# A minibinder against the strand edge and helical face of a C-type lectin domain

This site on a C-type lectin domain-containing protein from Panagrolaimus poses two chemical problems at once. An exposed strand edge offers backbone groups that need precisely placed hydrogen-bond partners, while the helix beside it displays aromatic rings bordered by polar and charged side chains. A binder has to cover the rings without stranding their polar neighbors. All structures and binding effects described here are predicted by computation, and none is measured.

Target sequence: MNWTQGEQYCQAFGAHLASIHSYDEIHFLGSFVYTAHMALWVGAFSNDGGNSWEWSDRTPWDFNPWSNGYPNMHANACGILWDASMGDWTCNNIRQIICKKPLTV

Starting binder, 65 residues: MSEKYQLIVKIEVYDEETKEIVRLIFDLYNQKIKFEGYEKAKSKSLKKFIEKVKKEAKKYVEKLK

Structure prediction before any mutation:
Amino acid sequence: MNWTQGEQYCQAFGAHLASIHSYDEIHFLGSFVYTAHMALWVGAFSNDGGNSWEWSDRTPWDFNPWSNGYPNMHANACGILWDASMGDWTCNNIRQIICKKPLTV
Amino acid sequence: MSEKYQLIVKIEVYDEETKEIVRLIFDLYNQKIKFEGYEKAKSKSLKKFIEKVKKEAKKYVEKLK
Repeated sequence: MNWTQGEQYCQAFGAHLASIHSYDEIHFLGSFVYTAHMALWVGAFSNDGGNSWEWSDRTPWDFNPWSNGYPNMHANACGILWDASMGDWTCNNIRQIICKKPLTV
Repeated sequence: MSEKYQLIVKIEVYDEETKEIVRLIFDLYNQKIKFEGYEKAKSKSLKKFIEKVKKEAKKYVEKLK
């Protein structure tokens, strides 16, 4: 799935691509990365050329998830998790996903 | 700990030894973990990966308490 398809997939059961808000959370989510080539879509995106970033679940951007030297595309991009850190990548690439759903709606 | 959420991870991994796609589903609902497709994971590296995820999930759930 590309990033948009992954977000739509999560939303079909009331979830979003996962947002990340702590070191404990990104360390845990990073454990799902099998190899560097199997980086996973998370809910980060930029629609302003990489200048600002948002979570698709609209939670606050209150934690720095970036690998050292990232984001670096200087373009509209989406967040991938390739270890216990995040990078920016072309949103149309096909990847596996992480969905997060709050239980109290 | 008043907040609860469901974390669902669905990944498909190509097992180079069997030449088959193994589908793994992790569901952290109510701090419980379930796996589907584990029996199709034949490579040692994929089995080791699954055990790593189980350990990290237990640690993460303990921190939520």

In the starting model, the binder's first strand pairs with the target through backbone hydrogen bonds from K4, Q6 and I8 to target L103, K101 and C99, respectively. The binder's helix lies across the target surface from Y34 to D24. Mutations are always in the binder, and each variant is compared with the parent, the best design up to that point.

## The first strand and the aromatic face

L7E+K10M+L28F ranks worse than the starting design. In the parent, L7 nestles against target F28, L29 and K100, K10 hydrogen-bonds to target Y9, and binder L28 has no stable partner. The variant cannot be placed reliably, so its contacts are unknown. Putting a carboxylate into the largely hydrophobic seat of L7 is a plausible cost.

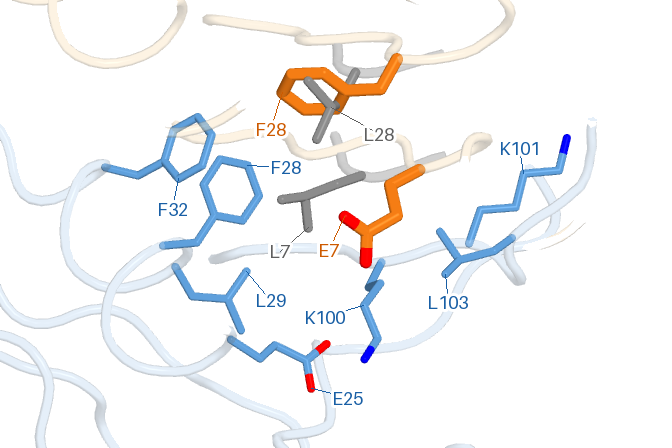
L7E and L28F near target F28, L29, F32 and K100, with old side chains in gray, new ones in orange and target residues in blue. These views use one predicted model apiece and draw its polar contacts as dashes; the text goes by what most predictions agree on, which may be fewer bonds.

Q6W+F49M is predicted to be deleterious. Binder Q6 lies against target L103, while F49 covers target F32, V33 and Y34. No dependable arrangement emerges for the variant. Methionine is hydrophobic but lacks phenylalanine's broad, rigid face, which may matter here, as may the added bulk at position 6.

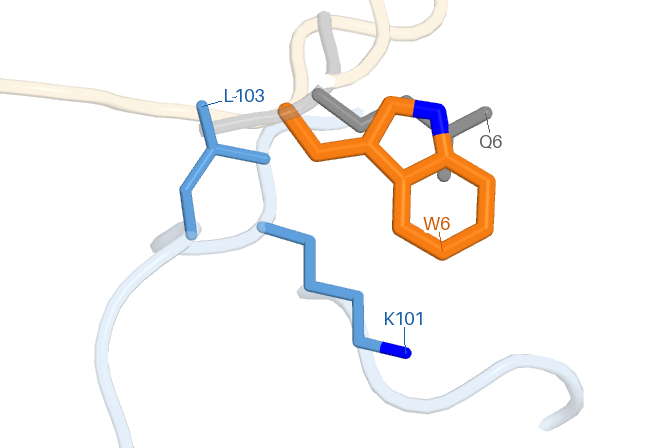
Q6W beside target K101 and L103.

I11M+Y60I scores below the parent. Binder I11 only grazes target F32, L40 and Q96, whereas Y60 rests on target D24, E25 and F28. The variant's placement is uncertain, but tyrosine seems better matched to that mixed patch: its ring suits F28, and its polar tip is compatible with acidic neighbors.

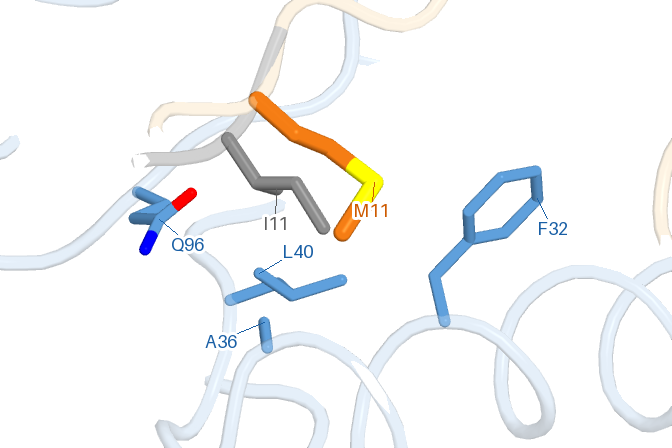
I11M near target F32, A36, L40 and Q96.

L7F+E56V is predicted to impair binding. It enlarges the side chain facing target F28 and L29 and removes the carboxylate that hydrogen-bonds to target H27. With no trustworthy model of the complex, crowding at position 7 and the loss of a polar partner at 56 both remain possible explanations.

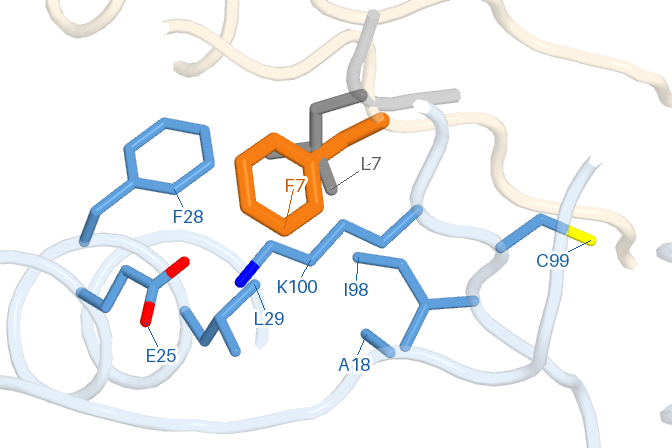
L7F among target F28, L29, I98 and K100.

## Pairing with the target's C-terminal segment

Y5H+E36T ranks better and becomes the parent. Histidine leans on target K100 as tyrosine did, and neither residue at binder position 36 makes a persistent contact, so the contacts do not explain the gain. In this new parent, K10 only brushes target Y9, Q96 and I97.

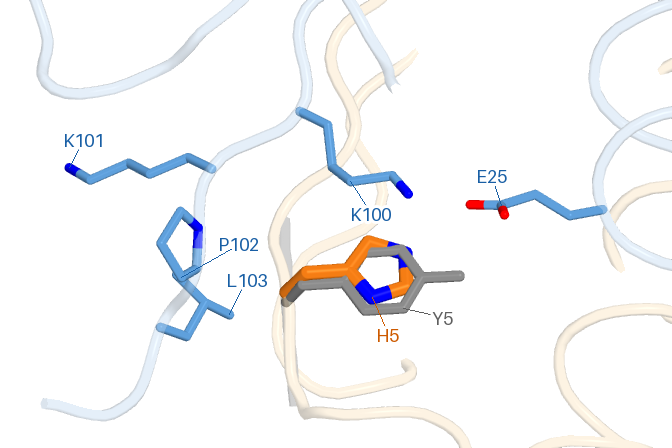
Y5H beside target E25, K100 and P102.

K10W+E16Y+L46I is predicted to be damaging. Binder W10 settles against target F13, A15 and C99, Y16 skims target M38, and I46 keeps leucine's contact with target Y34. But the binder shifts: I8 replaces Q6 as the backbone partner of target K101, and the bond from K4 to target L103 disappears. The strand appears to have slipped register, which the new hydrophobic contacts may not repay.

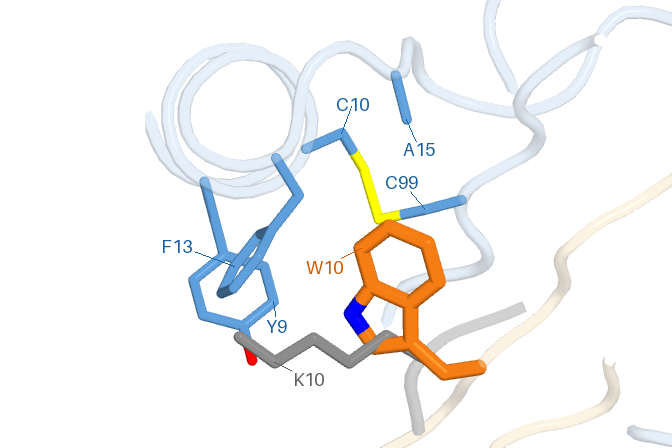
K10W near target Y9, F13, A15 and C99, with the parent superimposed on the new pose.

E3Y+Q6G scores below the parent. Binder position 3 has no lasting contact either way, and G6 retains the backbone bond to target K101. Farther off, E56 loses its hydrogen bond to target H27. Glycine's flexibility could loosen the strand, though that is only an inference.

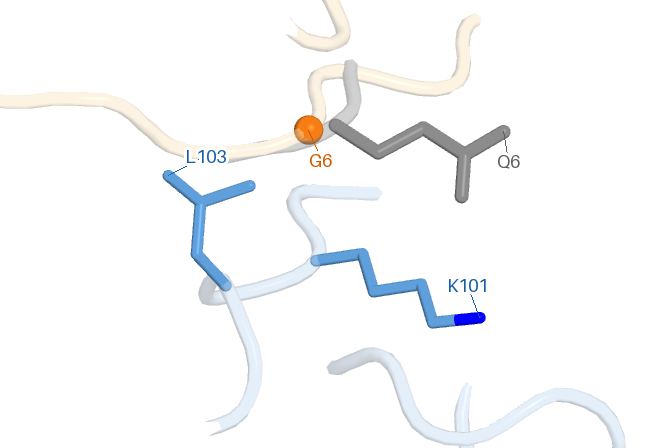
Q6G beside target K101 and L103.

K4H+K10V ranks worse. Binder V10 makes fuller contact with target Y9 than lysine did, but H4 merely grazes target L103, where K4 supplied both packing and a backbone hydrogen bond. Fraying at this end of the paired strand may outweigh the added contact.

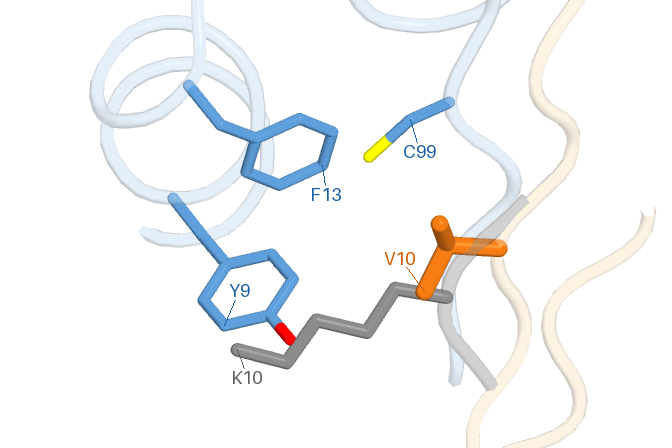
K10V near target Y9, F13 and C99, with the parent overlaid on the variant's pose.

## The binder's helix and the middle of the interface

E56V+Y60L is predicted to be strongly deleterious. In the parent, both residues touch target F28, with E56 also bonding to target H27 and Y60 reaching target D24 and E25. The variant finds no reliable position. Two aliphatic replacements probably serve this partly polar surface poorly, in line with the earlier variants carrying E56V or Y60I.

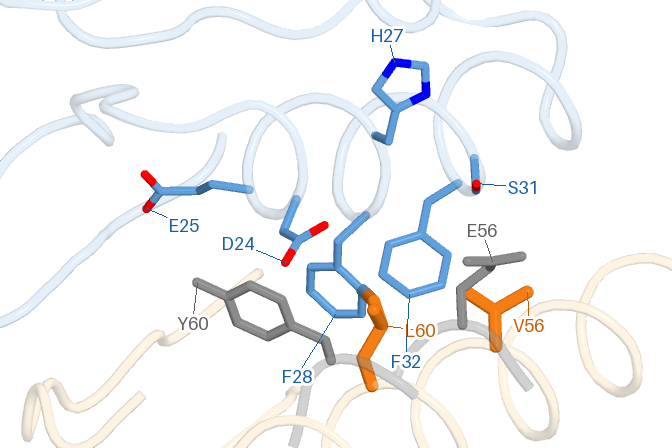
E56V and Y60L opposite target D24, E25, H27, F28 and S31.

E12L+K63R also ranks worse than the parent. Binder L12 keeps the hydrogen bond to target Q96, which involves backbone, and adds packing against that residue. R63 preserves lysine's salt bridge to target D24. Nothing in these contacts accounts for the decline.

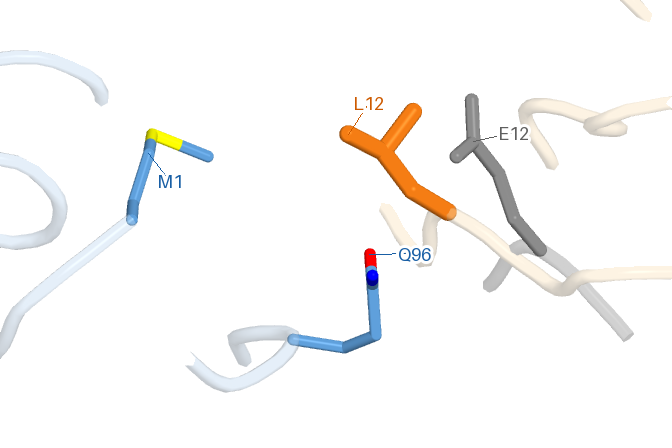
E12L near target M1 and Q96.

H5P+I11N is predicted to impair binding. Binder P5 only skirts target residues 100 to 103, where histidine lay against K100. N11 keeps isoleucine's contact with target F32 and adds a hydrogen bond to its backbone. Proline fits poorly in most strands, and an amide beside an aromatic ring can be costly to desolvate, so either mutation could be responsible.

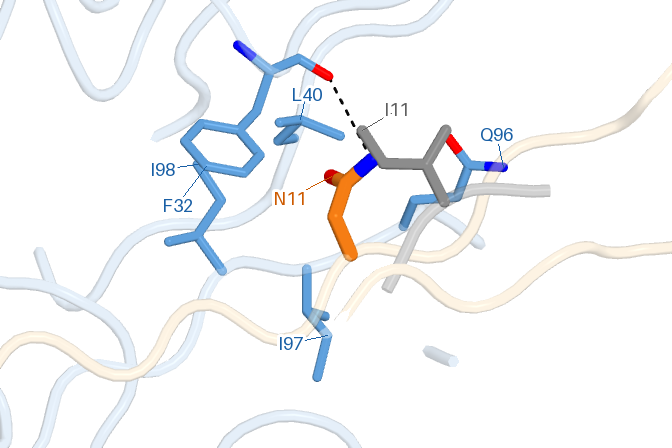
I11N near target F32, L40, Q96 and I98.

V9K+F49P scores far below the parent. Binder V9 sits against target F32 and I98, and F49 also covers F32. The model can no longer position the binder with confidence. A charge in that hydrophobic seat and a proline in the helix would each be expected to be disruptive.

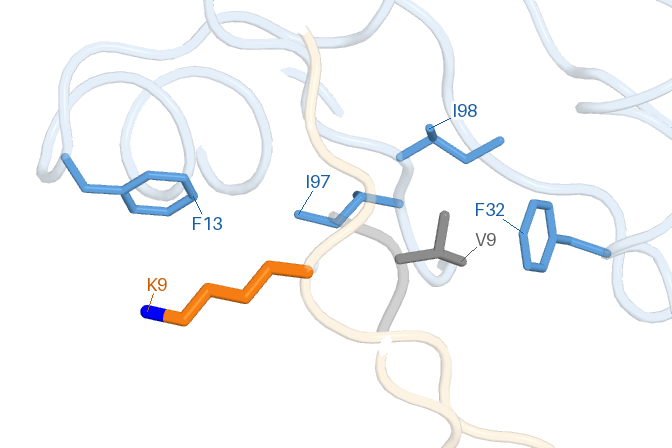
V9K near target F13, F32, I97 and I98, with the variant superimposed on the parent's pose.

V13W+K52S ranks much worse. Valine contacts target Y34 and M38, whereas tryptophan lies against target A36. Serine gives up lysine's contact with target S31 and scarcely reaches target T35. Binder K10 gains a backbone bond to target I97, but S45 and L46 lose target Y34, and F49 loses target F32. The large ring, the shortened side chain, or both seem to unseat this end of the helix.

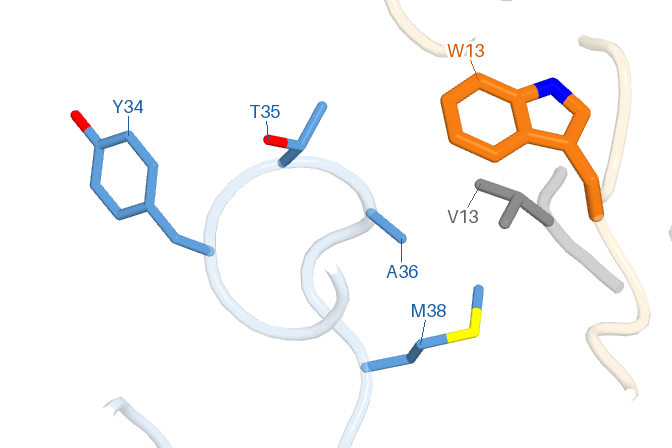
V13W beside target Y34, T35, A36 and M38.

## Side chains along the paired strand

V9Y+E12A is predicted to be deleterious. The new tyrosine extends beyond valine's partners, target F32 and I98, to reach F28, L29 and K100 and hydrogen-bond to E25. A12 pairs with the backbone of target I97, replacing the bond to Q96. The register slips, with binder Q6 now opposite target L103 and I8 opposite K101. Tyrosine may be too large for valine's seat, finding its extra contacts only in a displaced pose.

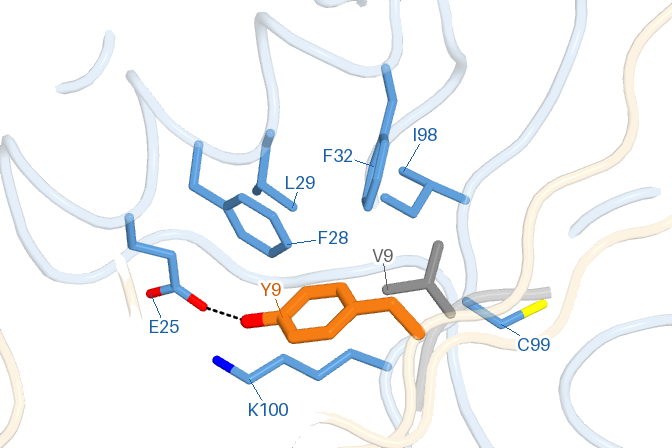
V9Y among target E25, F28, L29, F32 and I98, with the parent laid over the new pose.

K10L+E56D scores below the parent. Binder L10 rests against target Y9 more fully than lysine does. D56 still touches target F28 and S31 but loses the hydrogen bond to H27, and binder K52 comes away from target S31. Aspartate keeps the charge but is one methylene shorter, suggesting that reach matters at position 56.

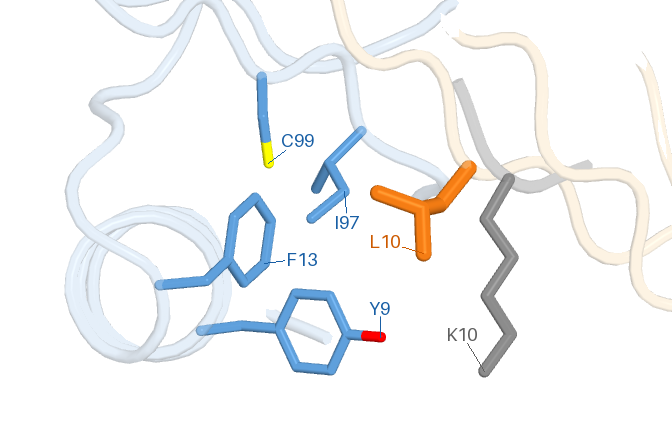
K10L near target Y9, F13, I97 and C99.

Q6A+F26I is predicted to be severely damaging. Binder A6 keeps the backbone bond to target K101 and gains contact with L103. Position 26, on the second strand, spans target F28 and F32 as phenylalanine but reaches only F32 as isoleucine. Losing that bridge may contribute. The bond from binder E56 to target H27 also disappears, as it did in the variant with Q6G, so position 6 cannot be discounted.

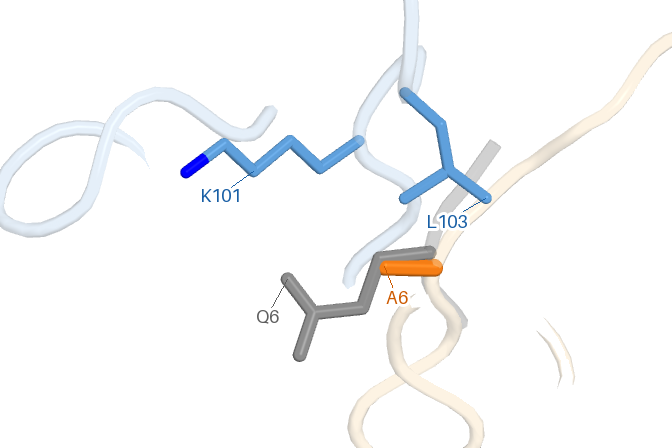
Q6A beside target K101 and L103.

## The rims of the interface

E3Y+V13I+K52R is predicted to be beneficial, and all three mutations pass into the new parent. Binder R52 keeps the contact with target S31 and adds hydrogen bonds to the backbone of S31 and V33. I13 retains valine's partners, target Y34 and M38, although binder L46 loses Y34. Y3 remains without a steady partner. Arginine's long reach and guanidinium donors suit the exposed carbonyls at the end of a helix, making it a likely contributor, but no variant isolates it.

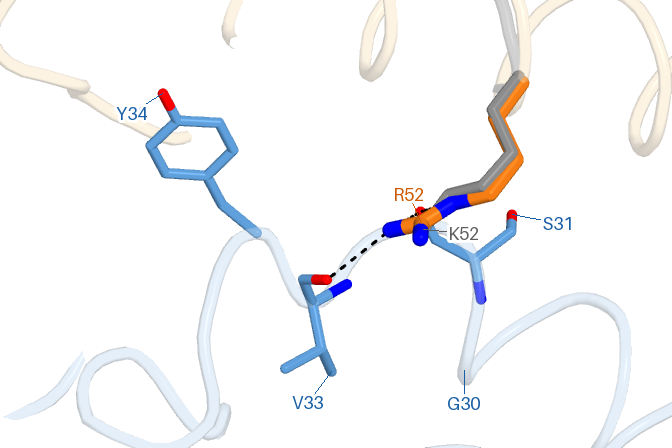
K52R near target G30, S31, V33 and Y34.

H5Q+E12N ranks better than that parent and is carried forward. Binder Q5 lies against target K100 as histidine did, and N12 retains the hydrogen bond to Q96. Neutral amides are reasonable neighbors for these polar residues, but the unchanged contacts leave the improvement unexplained.

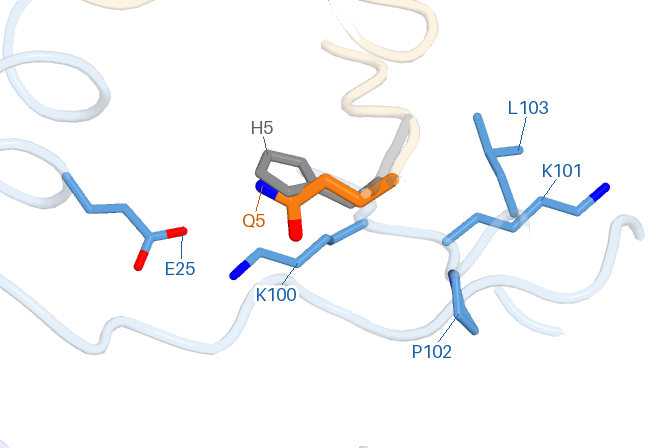
H5Q beside target E25, K100 and P102.

## The complex as a whole

That last variant is the best design of the run. It ranks far better than the start, and its interface is predicted with confidence. Relative to the starting binder it carries E3Y+Y5Q+E12N+V13I+E36T+K52R.

Final binder: MSYKQQLIVKINIYDEETKEIVRLIFDLYNQKIKFTGYEKAKSKSLKKFIERVKKEAKKYVEKLK

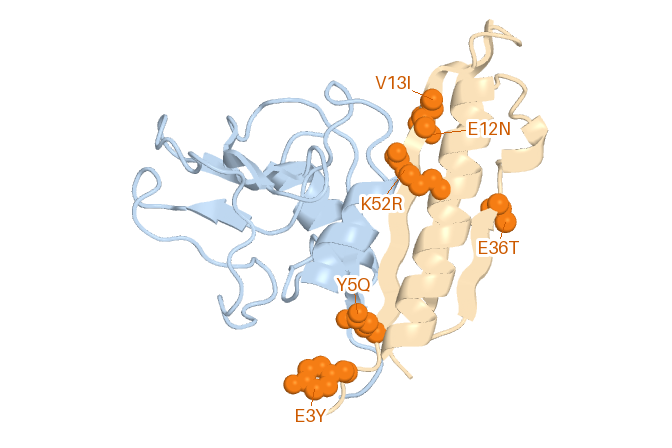
The final complex, with the target in pale blue, the binder in pale orange and the side chains that differ from the start as orange spheres.

## What this target wants from a binder

The predictions favor a strand held in register, with binder positions 4, 6 and 8 paired to target L103, K101 and C99. Aliphatic side chains of moderate size, L7, V9 and I11, cover the target patch formed by F28, L29, F32 and I98. Binder I8 meets target F13, and I13 meets Y34 and M38. Aromatic F26, F49 and Y60 complete the cover over the target's rings.

Around this core, the models prefer polar side chains with enough reach: binder R52 for the backbone of target S31 and V33, E56 for H27 and K63 for D24. Binder S45 and K10 hydrogen-bond to target Y34 and Y9, respectively, and the top-ranked design has amides at positions 5, 6 and 12.

The predictions disfavor charge at binder positions 7 and 9, large rings at 7, 9 and 13, and proline in the strand or helix. They also disfavor hydrophobic replacements for K10, shortening E56, and trading the interface aromatics for aliphatic residues. Because every variant combines mutations, these preferences are inferences from patterns. Added contacts alone do not earn a better rank, and both variants that shift the strand's register score below their parent.